# Fitting an antibody to a WYL domain-containing protein

The target was a WYL domain-containing protein from Bacillaceae, possibly just one domain of it. Its binding site ran from a short helix across several strands and loops, mixing hydrophobic patches with charged side chains.

Target sequence: MNRLLVSAFEEGFPVEIIYCNRDNKFSKRTILVKGINENYIKAFCMTKKQARIFKLESILAVARIRKTAS

Starting antibody Fv: VH: QVQLVQSGAEVKKPGASVKVSCKASGYTFTNHEMNWVRQAPRQGLEWMGMIWVGIDDTRYAQKFKDRVTMTRDTSTSTVYMELSSLRSEDTAVYYCARPKKIYGKFTEEFYWGQGTLVTVSS VL: DIVMTQTPLSLSVTPGQPASISCRSSESVADSDGETQLYWYLHKPGQPPQLLIYLASNRFSGVPDRFSGSGSGTDFTLKISRVEAEDVGVYYCMQDWGFADTFGGGTKVEIK

This is the structural model for those sequences.
């Protein structure tokens, strides 16, 4: 289980993921994690303004989006 | 213990605005989103929109996007919903609702505020 | 937004008789592994909505076993095997798959 994804779920901060879909195409997505279990996350994709399920095994990278100073 | 306490009932005339507050306690305010849902007499529950409190970003249902504004004040842990240009069909009970986050399950359970009756009459 | 259509709009039931409520979504609310993002709530006057069924068919904790949910894809049903006086209220289906969470129009259940 990816600790950063669990933290994003618990703390409600957005993350950026690199995801490999079932056609082996990569995409970069900014998401808000709404649910997580051992195999999947449910997330709101901020770019597409859509909810989506992602397989954890197909998430190749995750990074927290750094807030600008305000 | 999570609590959502809403402001009291309001009576408004057509064309006025109303601003309903929802004060949150028992959790880290900026870690969670807040939804607003209303129910008019003899009508269904209607999702109005939501605010991601931590990043101060909003999503509004298309029906309301020109009349609704959702804001928050992190110093008082309070979310606000303002609905302008009120009509008689806006008479409803307005609820704030925060999702419960349950690891391992994708259930959509909510903590609900007690509701705020807004009556729009001439 | 995904439109949720409930039928009937109201239901008048003799105590002890079954009731059935239908909900249809304008698009599939199932994810790729078959988890259906569909929920049933009961709203009694003066109370917040109460969750009855999650993920189309699972009873929430404390919900009597006379309540059951079924369906997949776009067509869903809530059944009450024996309606009791405490079951009076307005029942809503809700989906949380799309951009906006959306509710059905509600089904008012009354006792004859």

Residues were numbered sequentially along each chain. Each candidate was built on, and compared with, the best design so far, called the working design. All structures and binding effects were model predictions, and experiments might show something different.

## The helix and the heavy-chain loops

The first candidate paired heavy-chain N31R with light-chain G98R. Introduced together, they were predicted to impair binding. Heavy-chain N31 had rested against target E11, while light-chain G98 had no stable contact. The variant could not be placed reliably, so neither arginine could be singled out.

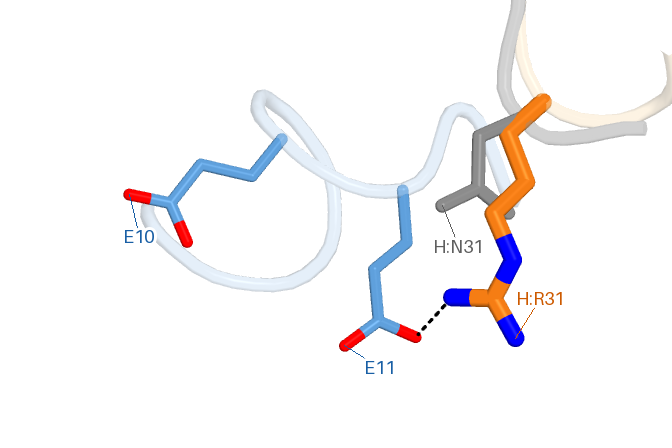
Heavy-chain N31R, with the old side chain in gray, the new one in orange, and target E10 and E11 in blue. Dashes in these pictures mark polar contacts in a single prediction; the text counts only contacts that most of the models share.

Predicted affinity after heavy-chain F106Y stood below that of the working design. This CDR-H3 phenylalanine had nestled among target G35, I36, N37, K42 and I53. Tyrosine adds a hydroxyl that may have been hard to bury there, though the variant's structure was too uncertain to tell.

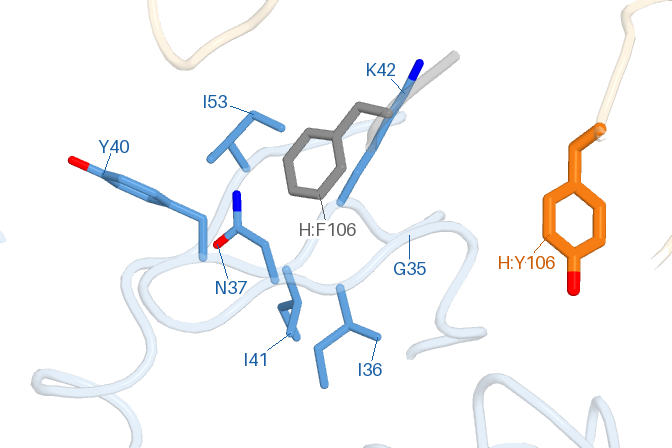
Heavy-chain F106Y, overlaid on the earlier pose, near target G35, I36, N37, K42 and I53.

All told, the heavy-chain K101P variant was modelled to bind more weakly. The CDR-H3 lysine had leaned on target F9 and hydrogen-bonded to its backbone. No dependable pose emerged, but proline cannot donate a hydrogen bond and restricts the loop, and either could have mattered.

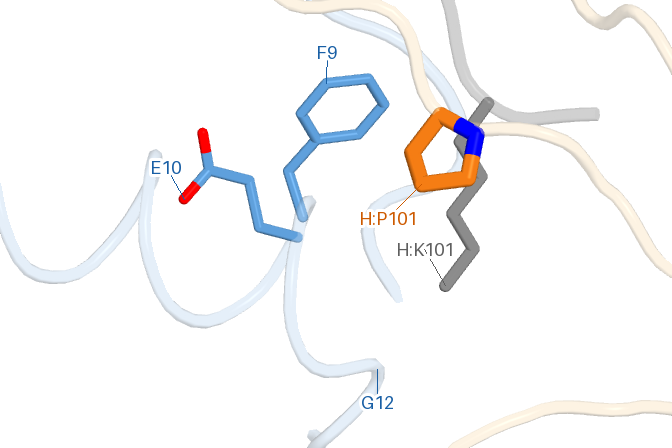
Heavy-chain K101P beside target F9, E10 and G12.

## CDR-L1 and the charged surfaces

With light-chain E35H, binding was expected to increase, and this candidate became the working design. The glutamate had made no lasting contact, whereas histidine lay against target Y40 and I53, surfaces that probably suited a ring better than a carboxylate. Hydrogen bonds also appeared from light-chain S32, Y39 and W97 to target R22, K42 and A51, respectively.

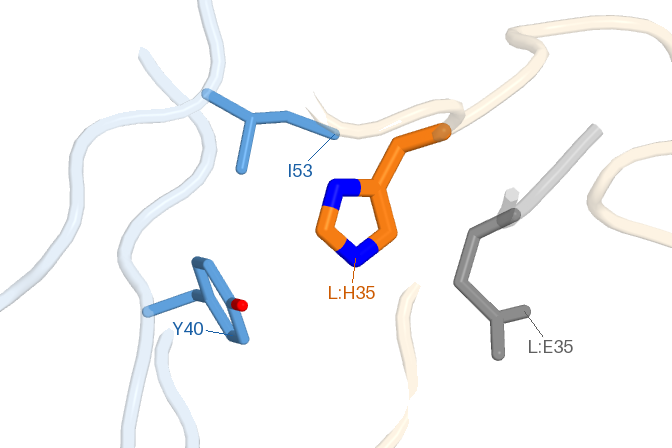
Light-chain E35H with target Y40 and I53.

Heavy-chain N31R alone produced predicted binding about equivalent to the working design's and was not kept. Both side chains touched target E11, and arginine formed no salt bridge despite the opposite charges. This cast suspicion on light-chain G98R in the first candidate, although the background had since changed.

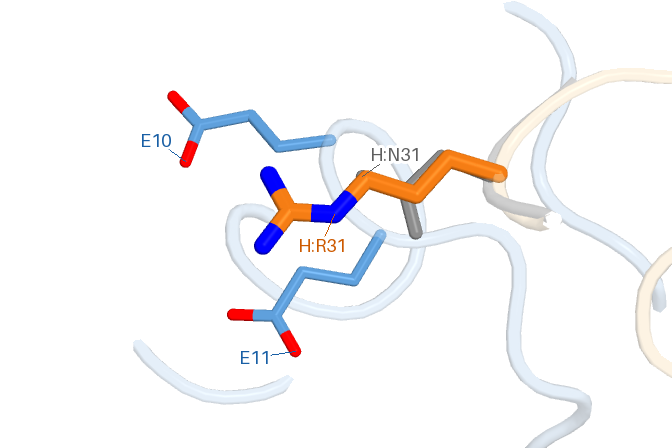
Heavy-chain N31R beside target E10 and E11.

What light-chain S32D produced was essentially unaltered predicted binding, so serine stayed. Its backbone hydrogen bond to target R22 gave way to packing and a salt bridge with target R52, while light-chain D96 lost a salt bridge to target K34. The gains and losses may have cancelled.

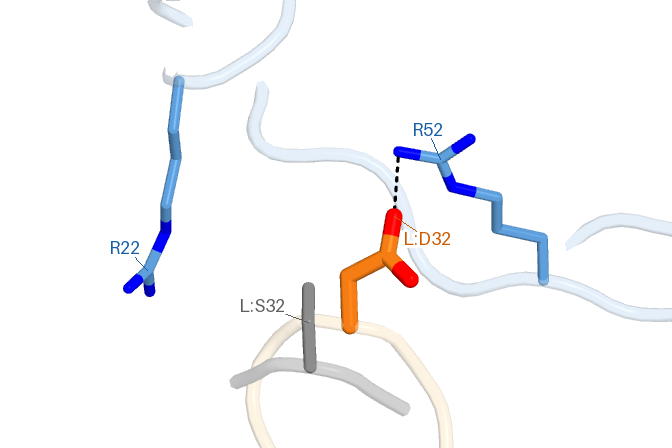
Light-chain S32D with target R22 and R52.

When introduced into CDR-H2, heavy-chain R59F impaired computed binding. Both residues lay against target F44, and the mutation removed a positive charge near target K34. Heavy-chain Y103 also gained contact with target V6. However, the salt bridge between light-chain D96 and target K34 disappeared, perhaps outweighing those changes.

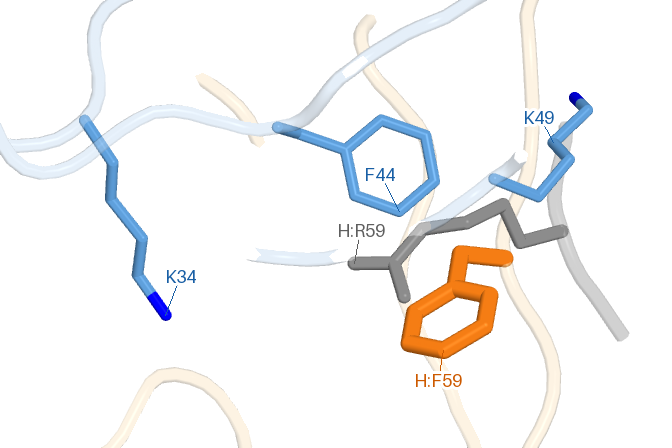
Heavy-chain R59F near target K34, F44 and K49.

Modelled affinity after light-chain S32A stood above that of the working design, and alanine was carried forward. The hydrogen bond to target R22 came from the backbone, so it survived the loss of the hydroxyl. The contacts did not explain the gain.

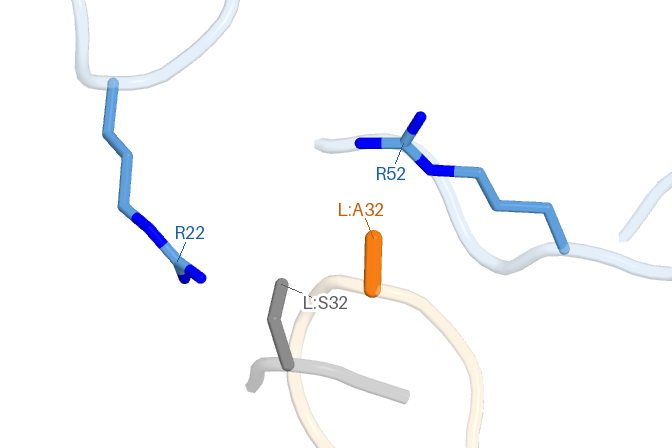
Light-chain S32A with target R22 and R52.

## Around target K42

Overall, the heavy-chain E108D variant was predicted to bind far more weakly. The CDR-H3 glutamate had formed a salt bridge with target K42, but aspartate, one methylene shorter, held no consistent contact. Heavy-chain N31 also lost its packing and hydrogen bond with target E10. Preserving the charge was apparently not enough.

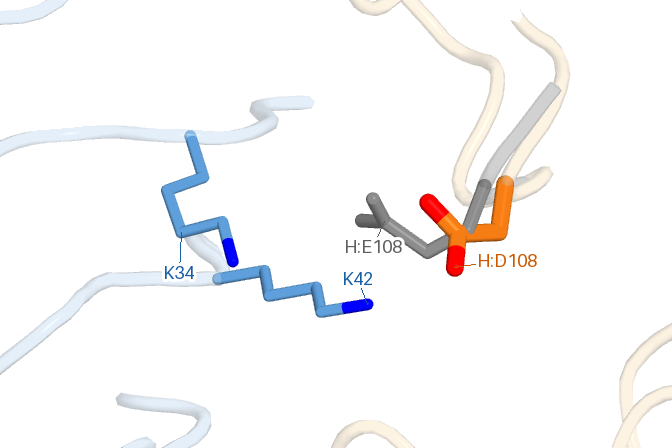
Heavy-chain E108D near target K34 and K42.

Once heavy-chain E108D was combined with light-chain A32D, binding was expected to decrease relative to the working design. Light-chain D32 kept the backbone bond to target R22 and added salt bridges to target R29 and R52, possibly softening the penalty. This time heavy-chain D108 did reach target K42, so a broken bridge there could not explain both results. Heavy-chain N31 again let go of target E10, and light-chain D96 lost its bridge to target K34.

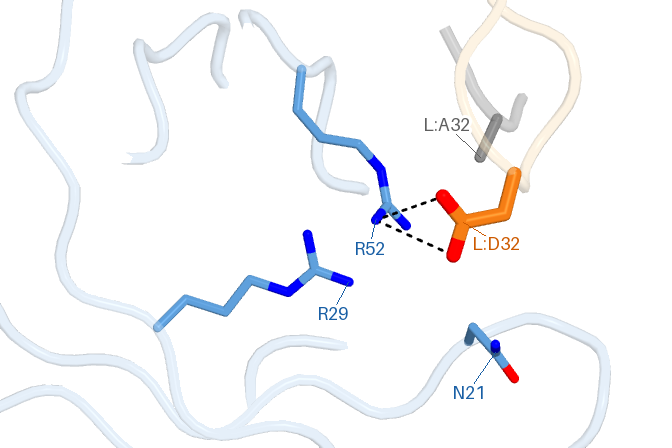
Light-chain A32D with target N21, R29 and R52.

## CDR-H2, CDR-H3 and the end of the helix

Heavy-chain G54R and I102S together produced tighter predicted binding, and both joined the working design. In CDR-H2, glycine had lacked a regular partner, while arginine stretched along target E11, G12 and F13 and hydrogen-bonded to the E11 backbone. In CDR-H3, isoleucine had only grazed target F9, while serine made a backbone-to-backbone hydrogen bond with target I36.

Nearby, heavy-chain Y103 traded contact with target N37 for packing against F9 and a hydrogen bond to E10, and the heavy-chain G104 backbone bonded to target N37. Neither mutation was tested alone, so the credit belonged to the pair.

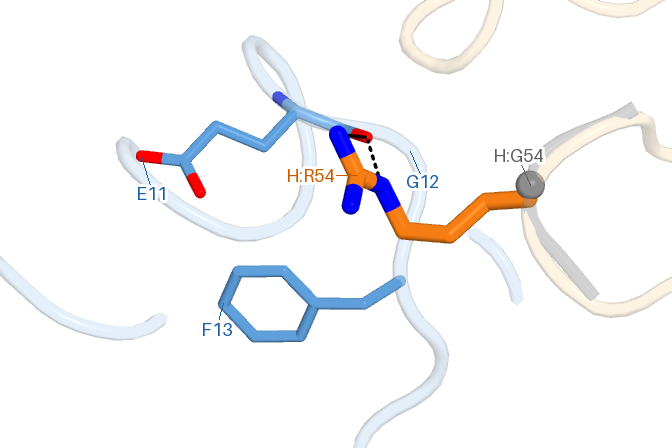
Heavy-chain G54R beside target E11, G12 and F13.

What heavy-chain W52L produced was much weaker computed binding. The CDR-H2 tryptophan had covered target L32. Leucine is also hydrophobic, but probably could not replace the broad indole surface. The variant's placement was too uncertain to confirm this.

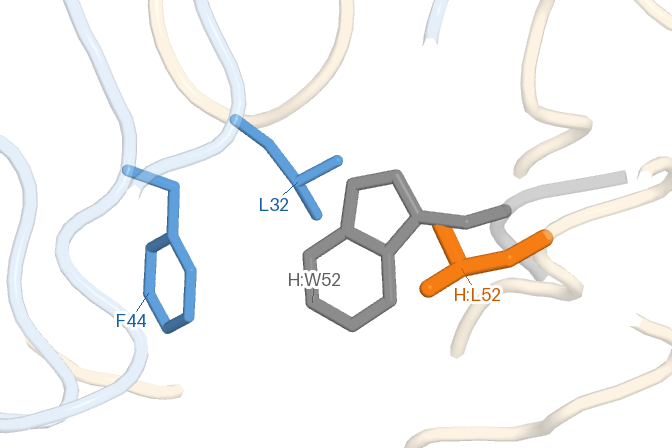
Heavy-chain W52L, overlaid on the earlier pose, near target L32 and F44.

Introduced into the updated working design, heavy-chain K101P was again predicted to impair binding. Proline merely brushed target F9, without lysine's hydrogen bond. Heavy-chain R54 and Y103 also lost packing against target E11 and I36, respectively, suggesting that the disturbance spread.

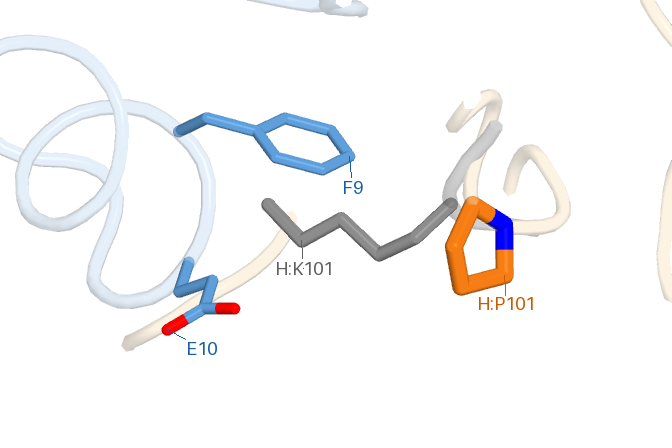
Heavy-chain K101P beside target F9 and E10.

## The strand from target K49 to I53

Predicted affinity after light-chain W97F stood above that of the working design, and the mutation was kept. Either CDR-L3 residue touched target Q50 and paired its backbone with target A51. The difference lay nearby, where light-chain F99 gained a backbone-to-backbone hydrogen bond with target K49. The smaller ring may have let the loop settle along the strand.

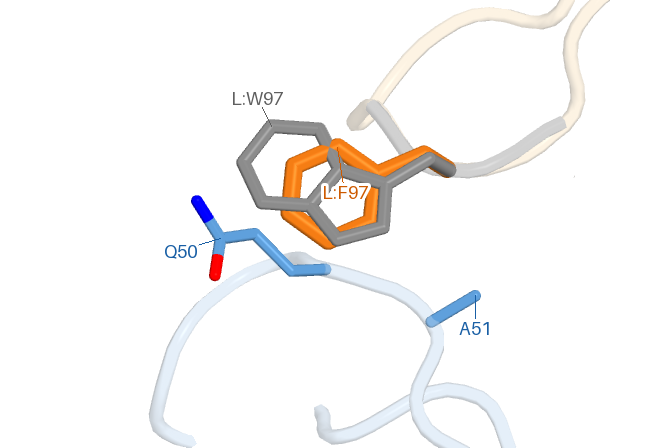
Light-chain W97F with target Q50 and A51.

All told, the light-chain Q37F variant was modelled to bind more strongly, and it was retained. The CDR-L1 glutamine had only skimmed target K42, A51, R52 and I53. Phenylalanine sat against them all, plausibly using the nonpolar stems of lysine and arginine as packing surfaces. Target K34 switched its salt bridge from light-chain D96 to heavy-chain E33, and heavy-chain W52 gained packing and a hydrogen bond with target G12. The bond between light-chain F99 and target K49 was lost.

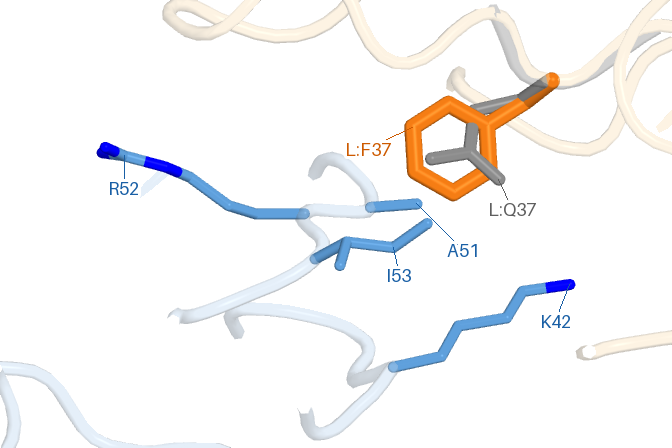
Light-chain Q37F among target K42, A51, R52 and I53.

## The whole interface

The best design carried heavy-chain G54R and I102S with light-chain S32A, E35H, Q37F and W97F. Its predicted binding was far better than the starting design's, and its interface was modelled with confidence.

Final sequence: VH: QVQLVQSGAEVKKPGASVKVSCKASGYTFTNHEMNWVRQAPRQGLEWMGMIWVRIDDTRYAQKFKDRVTMTRDTSTSTVYMELSSLRSEDTAVYYCARPKKSYGKFTEEFYWGQGTLVTVSS VL: DIVMTQTPLSLSVTPGQPASISCRSSESVADADGHTFLYWYLHKPGQPPQLLIYLASNRFSGVPDRFSGSGSGTDFTLKISRVEAEDVGVYYCMQDFGFADTFGGGTKVEIK

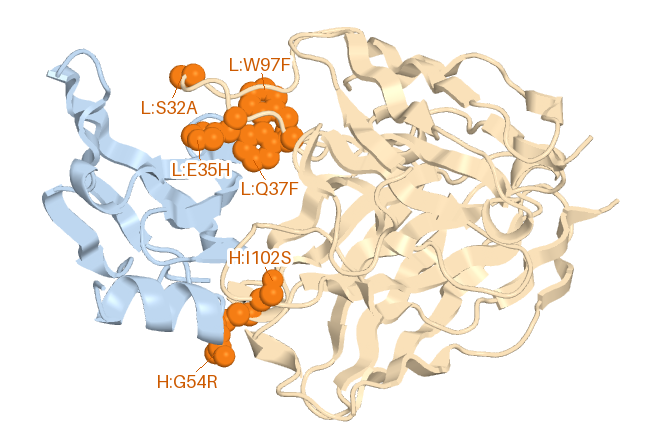
The final complex, with the target in pale blue, the binder in pale orange, and side chains that differ from the start as orange spheres.

Against the target's strands, the predictions favored rings of suitable size: tryptophan at heavy-chain 52, phenylalanine at heavy-chain 106, histidine at light-chain 35, and phenylalanine at light-chain 37 and 97. At the helix, they favored long hydrogen-bond donors reaching the target backbone, namely heavy-chain K101 and R54, the latter tested only alongside S102. They also preferred glutamate at heavy-chain 108, facing target K42, and a small alanine at light-chain 32, whose backbone met target R22.

On the heavy chain, they argued against leucine at 52, phenylalanine at 59, proline at 101, tyrosine at 106 and aspartate at 108. Simply adding a complementary charge at heavy-chain 31 or light-chain 32 did not beat the working design. In these models, the target rewarded close packing and backbone hydrogen bonds more dependably than extra charge.